The target was a nucleotidyltransferase, or possibly one domain of it. Its site was a mostly helical surface of mixed nonpolar and charged side chains, and the binder was an antibody Fv.

Target sequence: MKRSFEDYLNDIMEAITAIEAFTMGMTKENFISDLKTVYATRKALEIIGEAAKKIPASFKNKHKEVPWKEIAGMRDVLVHEYFGVDLDVVWKTVQQDIPVLKSLFLRLLNNFKAE

Starting binder: VH: EVQLVESGGGLVQPGGSLRLSCAASGFTFSSFLMNWVRQAPGKGLEWVGEIIRILGKDTTHYAESVKGRFTISRDDSKNSLYLQMNSLKTEDTAVYYCARFPLYHSPYYTEDELMDPWGQGTTVTVSS VL: DIVMTQTPLSLSVTPGQPASISCKSSQSLKEYEGHTLLNWVLQKPGQSPQRLIYEISKRDSGVPDRFSGSGSGTDFTLKISRVEAEDVGVYYCMQLLGPPTFGQGTKLEIK

Backbone model:
């Protein structure tokens, strides 16, 4: 079955929402020591990046307020050259970037459906 | 306590430049997109622009009335927001506010962070 | 840009009487997962603006329950069931669906 690019936008929002659910009520210390949540969060971040790669350039050109390139490369930003995954960077991304991403994609989905 | 404090306003001639600053405290500044809003004397609120930072990249948007003349920047390490205003016109005379506008309730926000605070504003007067 | 249109632009109300302010958007402010990006802001005389209502109908902390918001699509309403002297100021609706825009404001005065 062919997926529309609206499906990729929804995949991004679902992954964002999952990250919020996974990390709700956690401290940084709780997150770092919860391997299951760490792996689930990293996978959700990867899903966001992979789905963003599948959004057409024509749509991305209409919505340059979103840093599409940086989102698509998100997994590479989170991986440390020497130690694989930097958990401090993953936690920082969840705390600082995910709320802003959610805000942007809510804006996009509302505008997309209005068109 | 969440606070936004604007500074840098003053009197400037048409064609001049001015830089406004906004100092933020009491919340995770880097978790929010930030806005400038202005209010001309006796008039309503007018959005000026926004700055969005994700994964270290800034993206800005401006109202048409200021596009090309105003530049928004931020320094998350100093919890500071800036508005560089160039080629100022008399119609830019206003009180300038910095603001955040949370679009939804995040599980990471405390009760205070869910508030939508405005600073006290800083006054810019453009006249000869 | 989404244009927000308020009516009336001015209200003069006897204390204890109700007040109603209408806000109309130039395009639908559609809901996503229970989030509709329409807020109401009050600017009291000599003060900075402050949010009263977010997401159409949700009151901020400390806002009296005599304030209520409602609406959907393009039509939104702020009601004050019994106006008090402290309610004086200019009320703005604003949208956050795109770059923020504000209604023209409704000045509420006590008669």
């Amino acid at each position: 079955m062919k997926r529309s690019f609206e499906d990729y936008l929804n995949d991004i929002m679902e992954a964002i929402t999952a990250i919020e659910a996974f990390t709700m009520g956690m401290t940084k210390e709780n997150f770092i020591s919860d391997l299951k949540t760490v792996y689930a969060t990293r996978k959700a971040l990867e899903i966001i990046g992979e789905a963003a790669k599948k959004i057409p350039a024509s749509f991305k050109n209409k919505h340059k307020e979103v840093p599409w390139k940086e989102i698509a490369g998100m997994r590479d930003v989170l991986v440390h050259e020497y130690f694989g995954v930097d958990l401090d960077v993953v936690w920082k991304t969840v705390q600082q970037d995910i709320p802003v991403l959610k805000s942007l994609f809510l804006r996009l989905l509302n505008n997309f459906k209005a068109e | 306590e969440v606070q936004l404090v604007e500074s840098g306003g003053g009197l400037v001639q048409p064609g001049g430049s001015l830089r406004l600053s906004c100092a933020a405290s009491g919340f995770t500044f880097s978790s929010f997109l930030m806005n400038w809003v202005r209010q001309a004397p006796g008039k309503g609120l007018e959005w000026v622009g926004e700055i969005i930072r994700i994964l270290g990249k800034d993206t800005t948007h401006y109202a048409e009335s200021v596009k090309g003349r105003f530049t928004i920047s931020r320094d998350d390490s100093k919890n500071s927001l800036y508005l560089q205003m160039n080629s100022l016109k008399t119609e830019d005379t206003a009180v300038y506010y910095c603001a955040r506008f949370p679009l939804y309730h995040s599980p990471y926000y405390t009760e205070d962070e869910l508030m939508d605070p405005w600073g006290q504003g800083t006054t810019v007067t453009v006249s000869s | 840009d989404i244009v927000m249109t308020q009516t009336p632009l001015s209200l003069s109300v006897t204390p204890g009487q109700p007040a109603s302010i209408s806000c109309k958007s130039s395009q639908s402010l559609k809901e996503y997962e229970g989030h509709t990006l329409l807020n109401w802001v009050l600017q009291k005389p000599g003060q900075s603006p402050q949010r009263l209502i977010y997401e159409i109908s949700k009151r901020d902390s400390g806002v009296p329950d005599r304030f209520s918001g409602s609406g959907s699509g393009t039509d939104f309403t702020l009601k004050i069931s019994r106006v008090e002297a402290e309610d004086v100021g200019v009320y703005y609706c604003m949208q956050l669906l795109g770059p923020p825009t504000f209604g023209q404001g409704t000045k509420l005065e006590i008669k």

All structures and binding outcomes were predicted by computer, not measured. Binder residues carry H: or L: for the heavy or light chain, target residues have no prefix, and numbering is sequential along each chain.

Methionine in place of H:Ser31 and asparagine in place of H:Leu33 sent predicted binding far below that of the starting design. The serine had hydrogen-bonded to the Gln95 backbone, whereas methionine only grazed Gln95 and Gln96, and the neighbouring H:Ser30 lost its bond to Gln96. Asparagine put a polar amide beside nonpolar Val100, a plausible further cost.

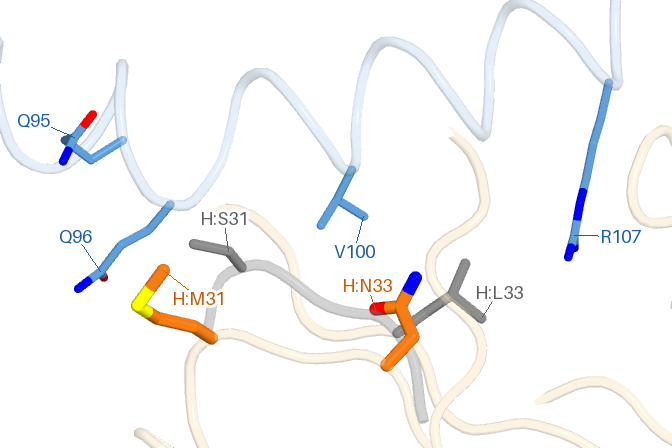
Methionine in place of H:Ser31 and asparagine in place of H:Leu33, with old side chains gray, new ones orange and target residues Gln95, Gln96, Val100 and Arg107 blue. Dashes in these pictures mark polar contacts in a single prediction; the text counts only contacts that most of the models share.

Compared with the starting design, the binder carrying valine in place of H:Ile52 and arginine in place of L:Leu96 showed a large loss of predicted affinity. It could not be placed reliably on the target. The isoleucine had packed against Leu104 and the leucine had lain near Arg107, so shortened packing and repulsion between arginines were both possible causes.

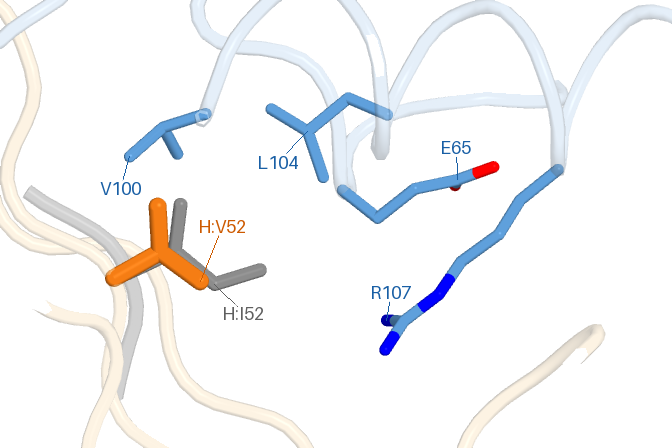
Valine in place of H:Ile52, with Glu65, Val100, Leu104 and Arg107.

The binder with glycine in place of H:Ser30 and arginine in place of H:Leu55 was a stronger predicted hit than the starting design. Glycine gave up the hydrogen bond to Gln96. Arginine kept the leucine's packing against Glu70 and Met74 and its main-chain bond to Asp97, and added hydrogen bonds to the backbones of Glu70 and Gly73. A long, positive side chain may have suited this acidic patch. Both substitutions were carried forward in what became the best design so far.

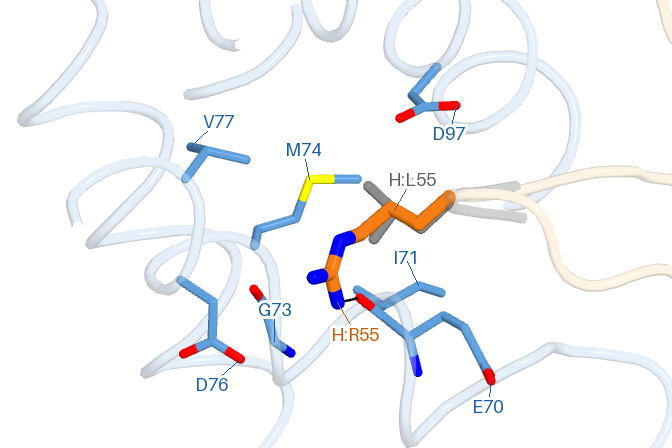
Arginine in place of H:Leu55, with Glu70, Gly73, Met74 and Asp97.

Relative to the best design so far, asparagine in place of H:Arg53, lysine in place of L:Tyr32 and serine in place of L:Leu97 made a much poorer predicted binder. The tyrosine's packing against Leu106 and Leu109 and the leucine's against Asn110 gave way to glancing contacts. H:53 remained marginal but lost a positive charge near Asp97. Thinner light-chain packing probably contributed to the loss.

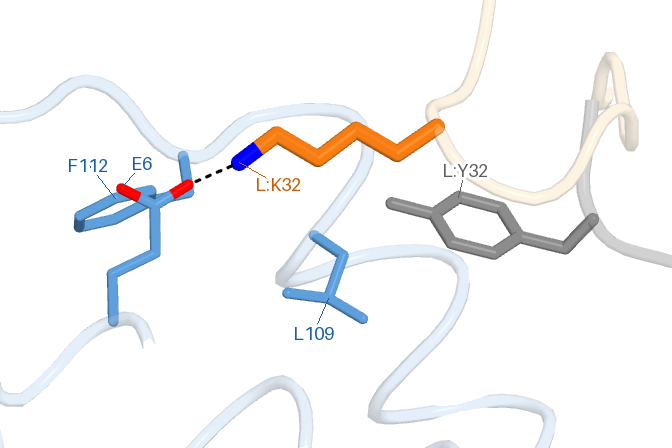
Lysine in place of L:Tyr32, with Glu6, Leu109 and Phe112, and the old binder laid onto the new pose.

The variant with asparagine in place of H:Ile54 and valine in place of L:Tyr32 underperformed the best design so far in modelled binding. Asparagine still packed against Pro67, Val100 and Leu101 and bonded to the Asp97 backbone, while valine kept Leu106 and Leu109 and added Asn110. Elsewhere, H:Arg55 traded its Gly73 bond for a salt bridge with Asp97, and H:Ser31 lost its Gln95 bond. These mixed changes did not clearly explain the decline.

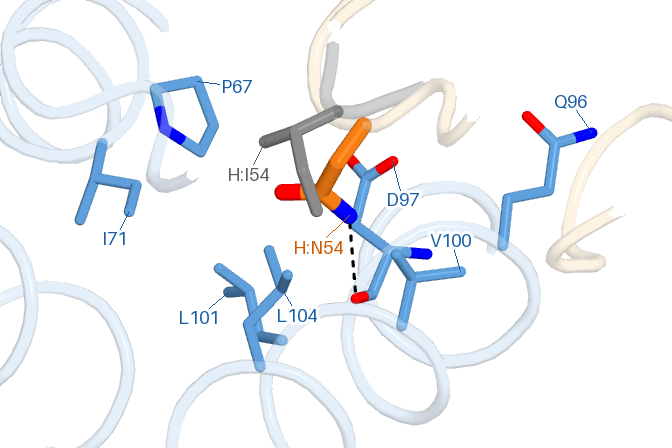
Asparagine in place of H:Ile54, with Pro67, Asp97, Val100 and Leu101.

Isoleucine in place of H:Ser31, arginine in place of H:Ile54 and aspartate in place of H:Ser106 brought predicted binding sharply down from the best design so far. No dependable pose emerged. Isoleucine lacked the hydroxyl for bonding to Gln95, arginine would have brought bulk and charge among Pro67, Val100 and Leu101, and aspartate might have repelled Glu20.

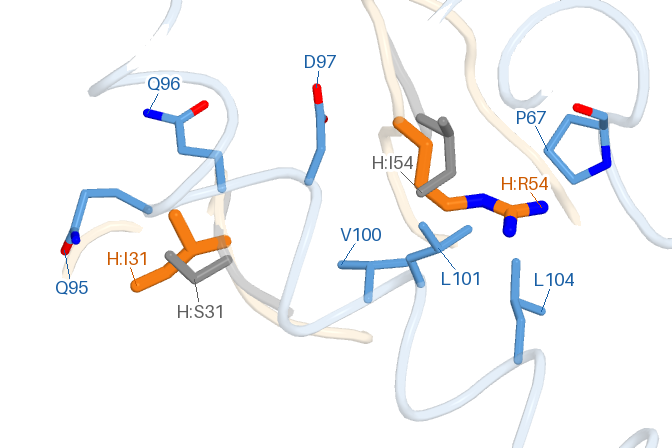
Arginine in place of H:Ile54 and isoleucine in place of H:Ser31, laid onto the earlier design's pose, with Pro67, Gln95, Val100 and Leu101.

Compared with the best design so far, the binder carrying glutamate in place of H:Phe32 and tyrosine in place of L:Leu97 showed essentially no change in computed affinity. Either residue at H:32 only brushed Val100. Tyrosine preserved packing against Asn110 and its main chain bonded to Asn111, while the H:Ser31 bond to Gln95 disappeared. Both substitutions appeared tolerated, but neither was retained.

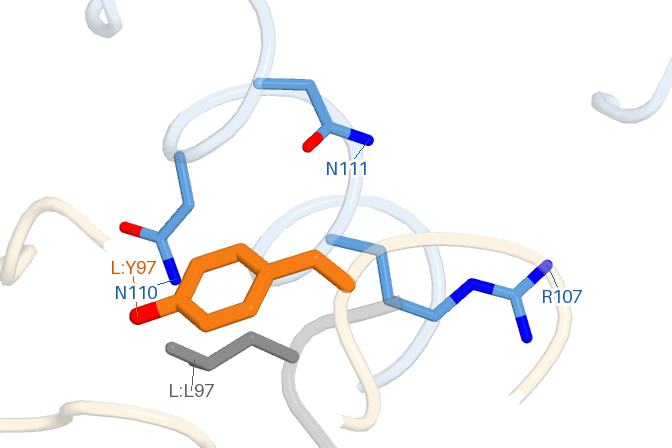
Tyrosine in place of L:Leu97, with Arg107, Asn110 and Asn111.

The binder with lysine in place of H:Arg55 and arginine in place of L:Tyr32 was a far weaker predicted hit than the best design so far. Its position on the target was uncertain. Lysine conserved the charge but lacked the branched guanidinium suited to bridging the Glu70 and Gly73 backbones. The new light-chain arginine may also have been a poor partner for Leu106 and Leu109.

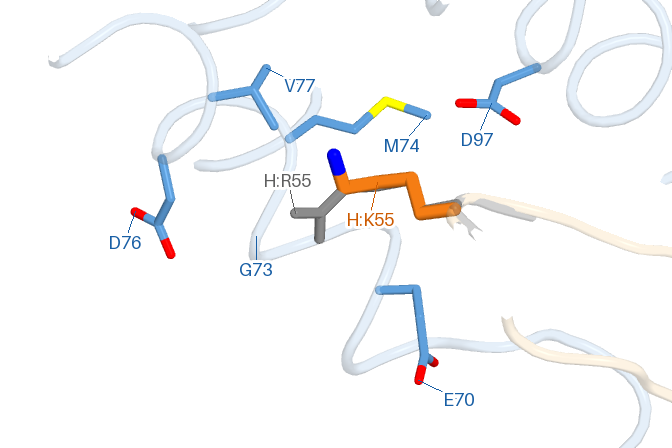
Lysine in place of H:Arg55, with Glu70, Gly73, Met74 and Asp97.

Relative to the best design so far, serine in place of H:Arg53, glutamate in place of H:Arg55 and arginine in place of L:Tyr32 gave a far poorer modelled binder. Again there was no trustworthy pose. The heavy chain lost two positive charges and gained a negative one near Glu70 and Asp97, which suggested repulsion, although the charge introduced beside Leu106 and Leu109 could equally have been responsible.

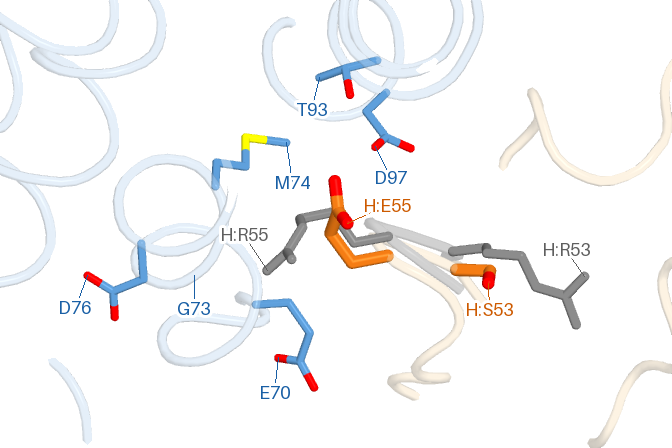
Glutamate in place of H:Arg55 and serine in place of H:Arg53, with Glu70, Met74, Asp76 and Asp97.

The variant with serine in place of both H:Gly30 and H:Tyr108 paralleled the best design so far in predicted binding and was not carried forward. The restored H:Ser30 did not recover its Gln96 bond. H:Ser108 made no stable contact where the tyrosine had rested on Glu20, Ala21 and Met24. That packing seemed dispensable in this design, unless the substitutions offset each other.

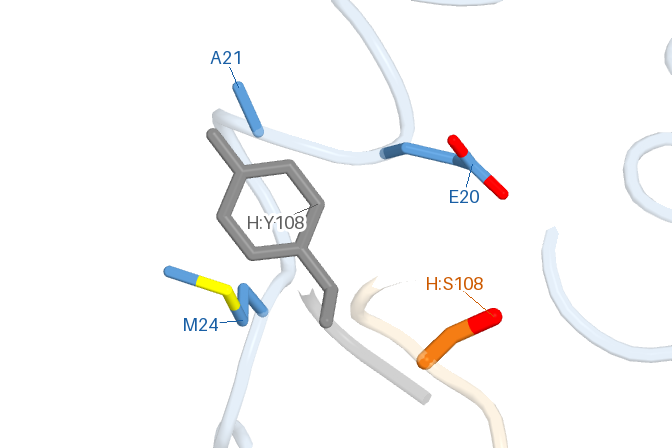
Serine in place of H:Tyr108, with Glu20, Ala21 and Met24.

Phenylalanine in place of H:Leu33, asparagine in place of H:Ile54 and leucine in place of H:Arg55 raised predicted binding above the best design so far, and all were kept. Where H:Leu33 had made only light contact, the larger ring packed against Val100, Ser103, Leu104 and Arg107. Asparagine retained the nonpolar contacts and hydrogen-bonded to both the backbone and side chain of Asp97. H:Leu55 gave up the arginine's bonds to Glu70 and Gly73 but lay against Pro67, Glu70, Ile71 and Asp97. Since H:Asn54 and H:Leu55 had each appeared in lower-ranked designs, the ring was a plausible contributor, though no variant isolated it.

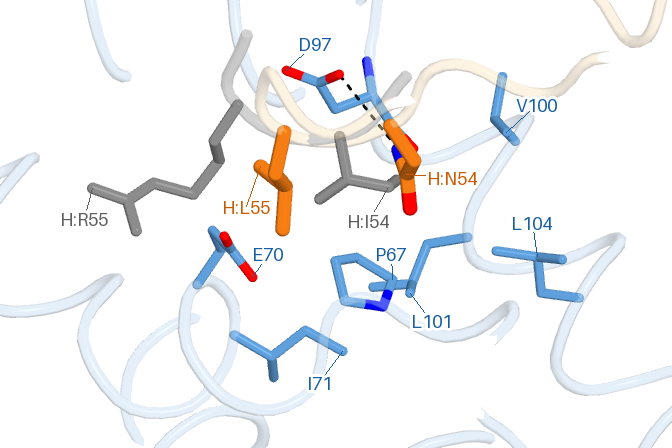
Leucine in place of H:Arg55 and asparagine in place of H:Ile54, with Pro67, Glu70, Ile71, Asp97 and Val100.

Compared with this new best design, the binder carrying serine in place of H:Pro102 and aspartate in place of H:Pro107 lost predicted affinity. Neither residue at H:102 steadily touched the target. Aspartate lost the proline's packing against Glu20, and the adjacent H:Tyr108 lost hydrogen bonds to Thr23 and the Ile19 backbone. Removing the prolines may have loosened CDR-H3, and Glu20 may have repelled the new carboxylate.

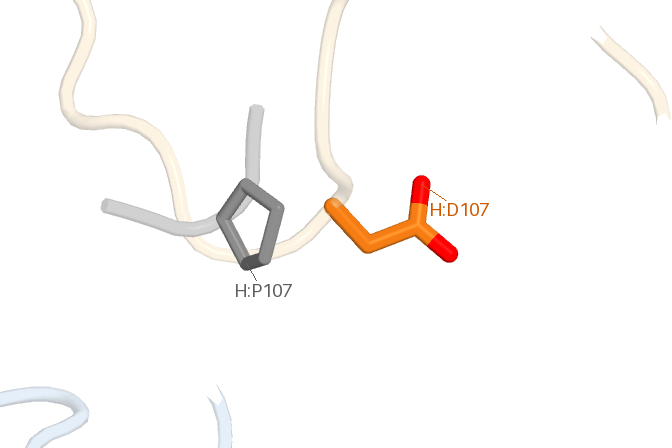
Aspartate in place of H:Pro107, with the old binder laid onto the new pose and no target residue near enough to draw.

The binder with threonine in place of H:Ser31, tyrosine in place of H:Phe32 and leucine in place of L:Tyr32 was a weaker predicted hit than the best design so far. Local contacts offered little explanation: threonine gained packing against Gln96, H:32 still skimmed Val100, and leucine kept Leu109. Farther away, H:Tyr108 lost its Ile19 bond and Pro99 packing, while L:Glu33 exchanged contact with Met13 for a salt bridge to Lys102.

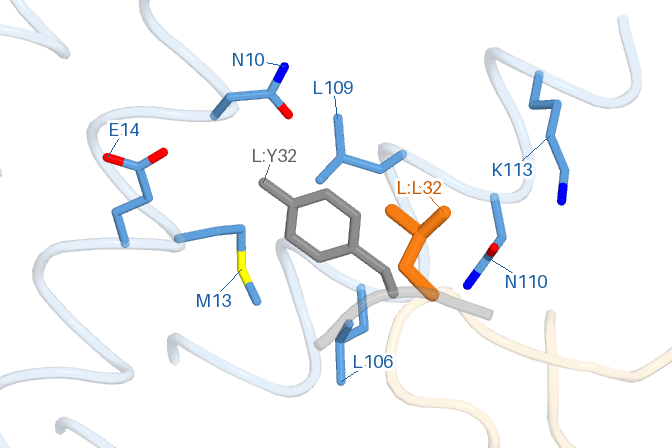
Leucine in place of L:Tyr32, with Met13, Leu106, Leu109 and Asn110.

Relative to the best design so far, asparagine in place of H:Leu55, glutamine in place of L:Ser28 and isoleucine in place of L:Leu96 made a much poorer predicted binder. Of the leucine's contacts with Pro67, Glu70, Ile71 and Asp97, H:Asn55 kept only Glu70, and H:Asn54 lost its bond to the Asp97 side chain. L:96 lost a main-chain bond to Arg107, and L:28 its faint contact with Asn110. A short polar residue probably filled the H:55 site badly, though the light-chain changes may have shared the cost.

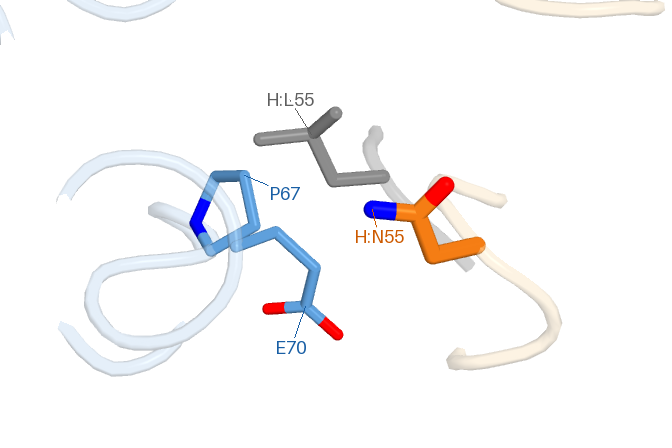
Asparagine in place of H:Leu55, with Pro67 and Glu70, and the old binder laid onto the new pose.

The variant with valine in place of L:Tyr32 and leucine in place of L:Gly98 outperformed the best design so far in predicted binding, and both substitutions were kept. Valine packed against Leu106, Leu109 and Asn110, where the tyrosine had by then engaged only Leu109. Leucine exchanged glycine's main-chain bond to Arg107 for packing against Glu65 and Arg107. The same valine had earlier accompanied a decline, so the gain may have depended on the leucine or the altered heavy chain.

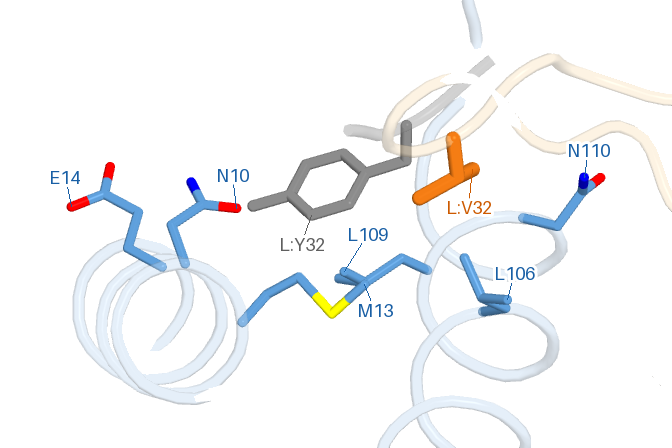
Valine in place of L:Tyr32, with Met13, Leu106, Leu109 and Asn110.

This variant was the best overall, with a confidently modelled interface and predicted binding far above the start. It carried glycine in place of H:Ser30, phenylalanine in place of H:Leu33, asparagine in place of H:Ile54, valine in place of L:Tyr32 and leucine in place of L:Gly98.

Final binder: VH: EVQLVESGGGLVQPGGSLRLSCAASGFTFGSFFMNWVRQAPGKGLEWVGEIIRNLGKDTTHYAESVKGRFTISRDDSKNSLYLQMNSLKTEDTAVYYCARFPLYHSPYYTEDELMDPWGQGTTVTVSS VL: DIVMTQTPLSLSVTPGQPASISCKSSQSLKEVEGHTLLNWVLQKPGQSPQRLIYEISKRDSGVPDRFSGSGSGTDFTLKISRVEAEDVGVYYCMQLLLPPTFGQGTKLEIK

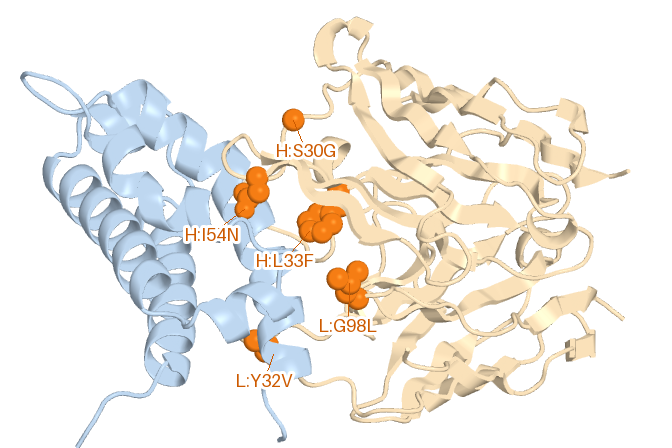
The final complex, with the target pale blue, the binder pale orange and side chains that differ from the start as orange spheres.

The predictions favored nonpolar coverage of the target helix from Val100 to Asn110, although every preference was inferred from combined substitutions. That meant an aromatic ring at H:33, an uncharged residue such as valine at L:32, leucine or tyrosine at L:97, and leucine at L:98. In CDR-H2, they favored a compact residue at H:54, with asparagine bonding to Asp97 when accompanied by H:Phe33 and H:Leu55, and leucine or arginine at H:55 to reach Glu70 and Met74. The H:Glu50 salt bridge to Arg107 and the H:Tyr104 bond to Glu20 also supported the modelled interface but were never varied. The predictions disfavored combinations that put positive charge at L:32, L:96 or H:54, placed asparagine, glutamate or lysine at H:55, enlarged H:Ser31, or removed the prolines at H:102 and H:107.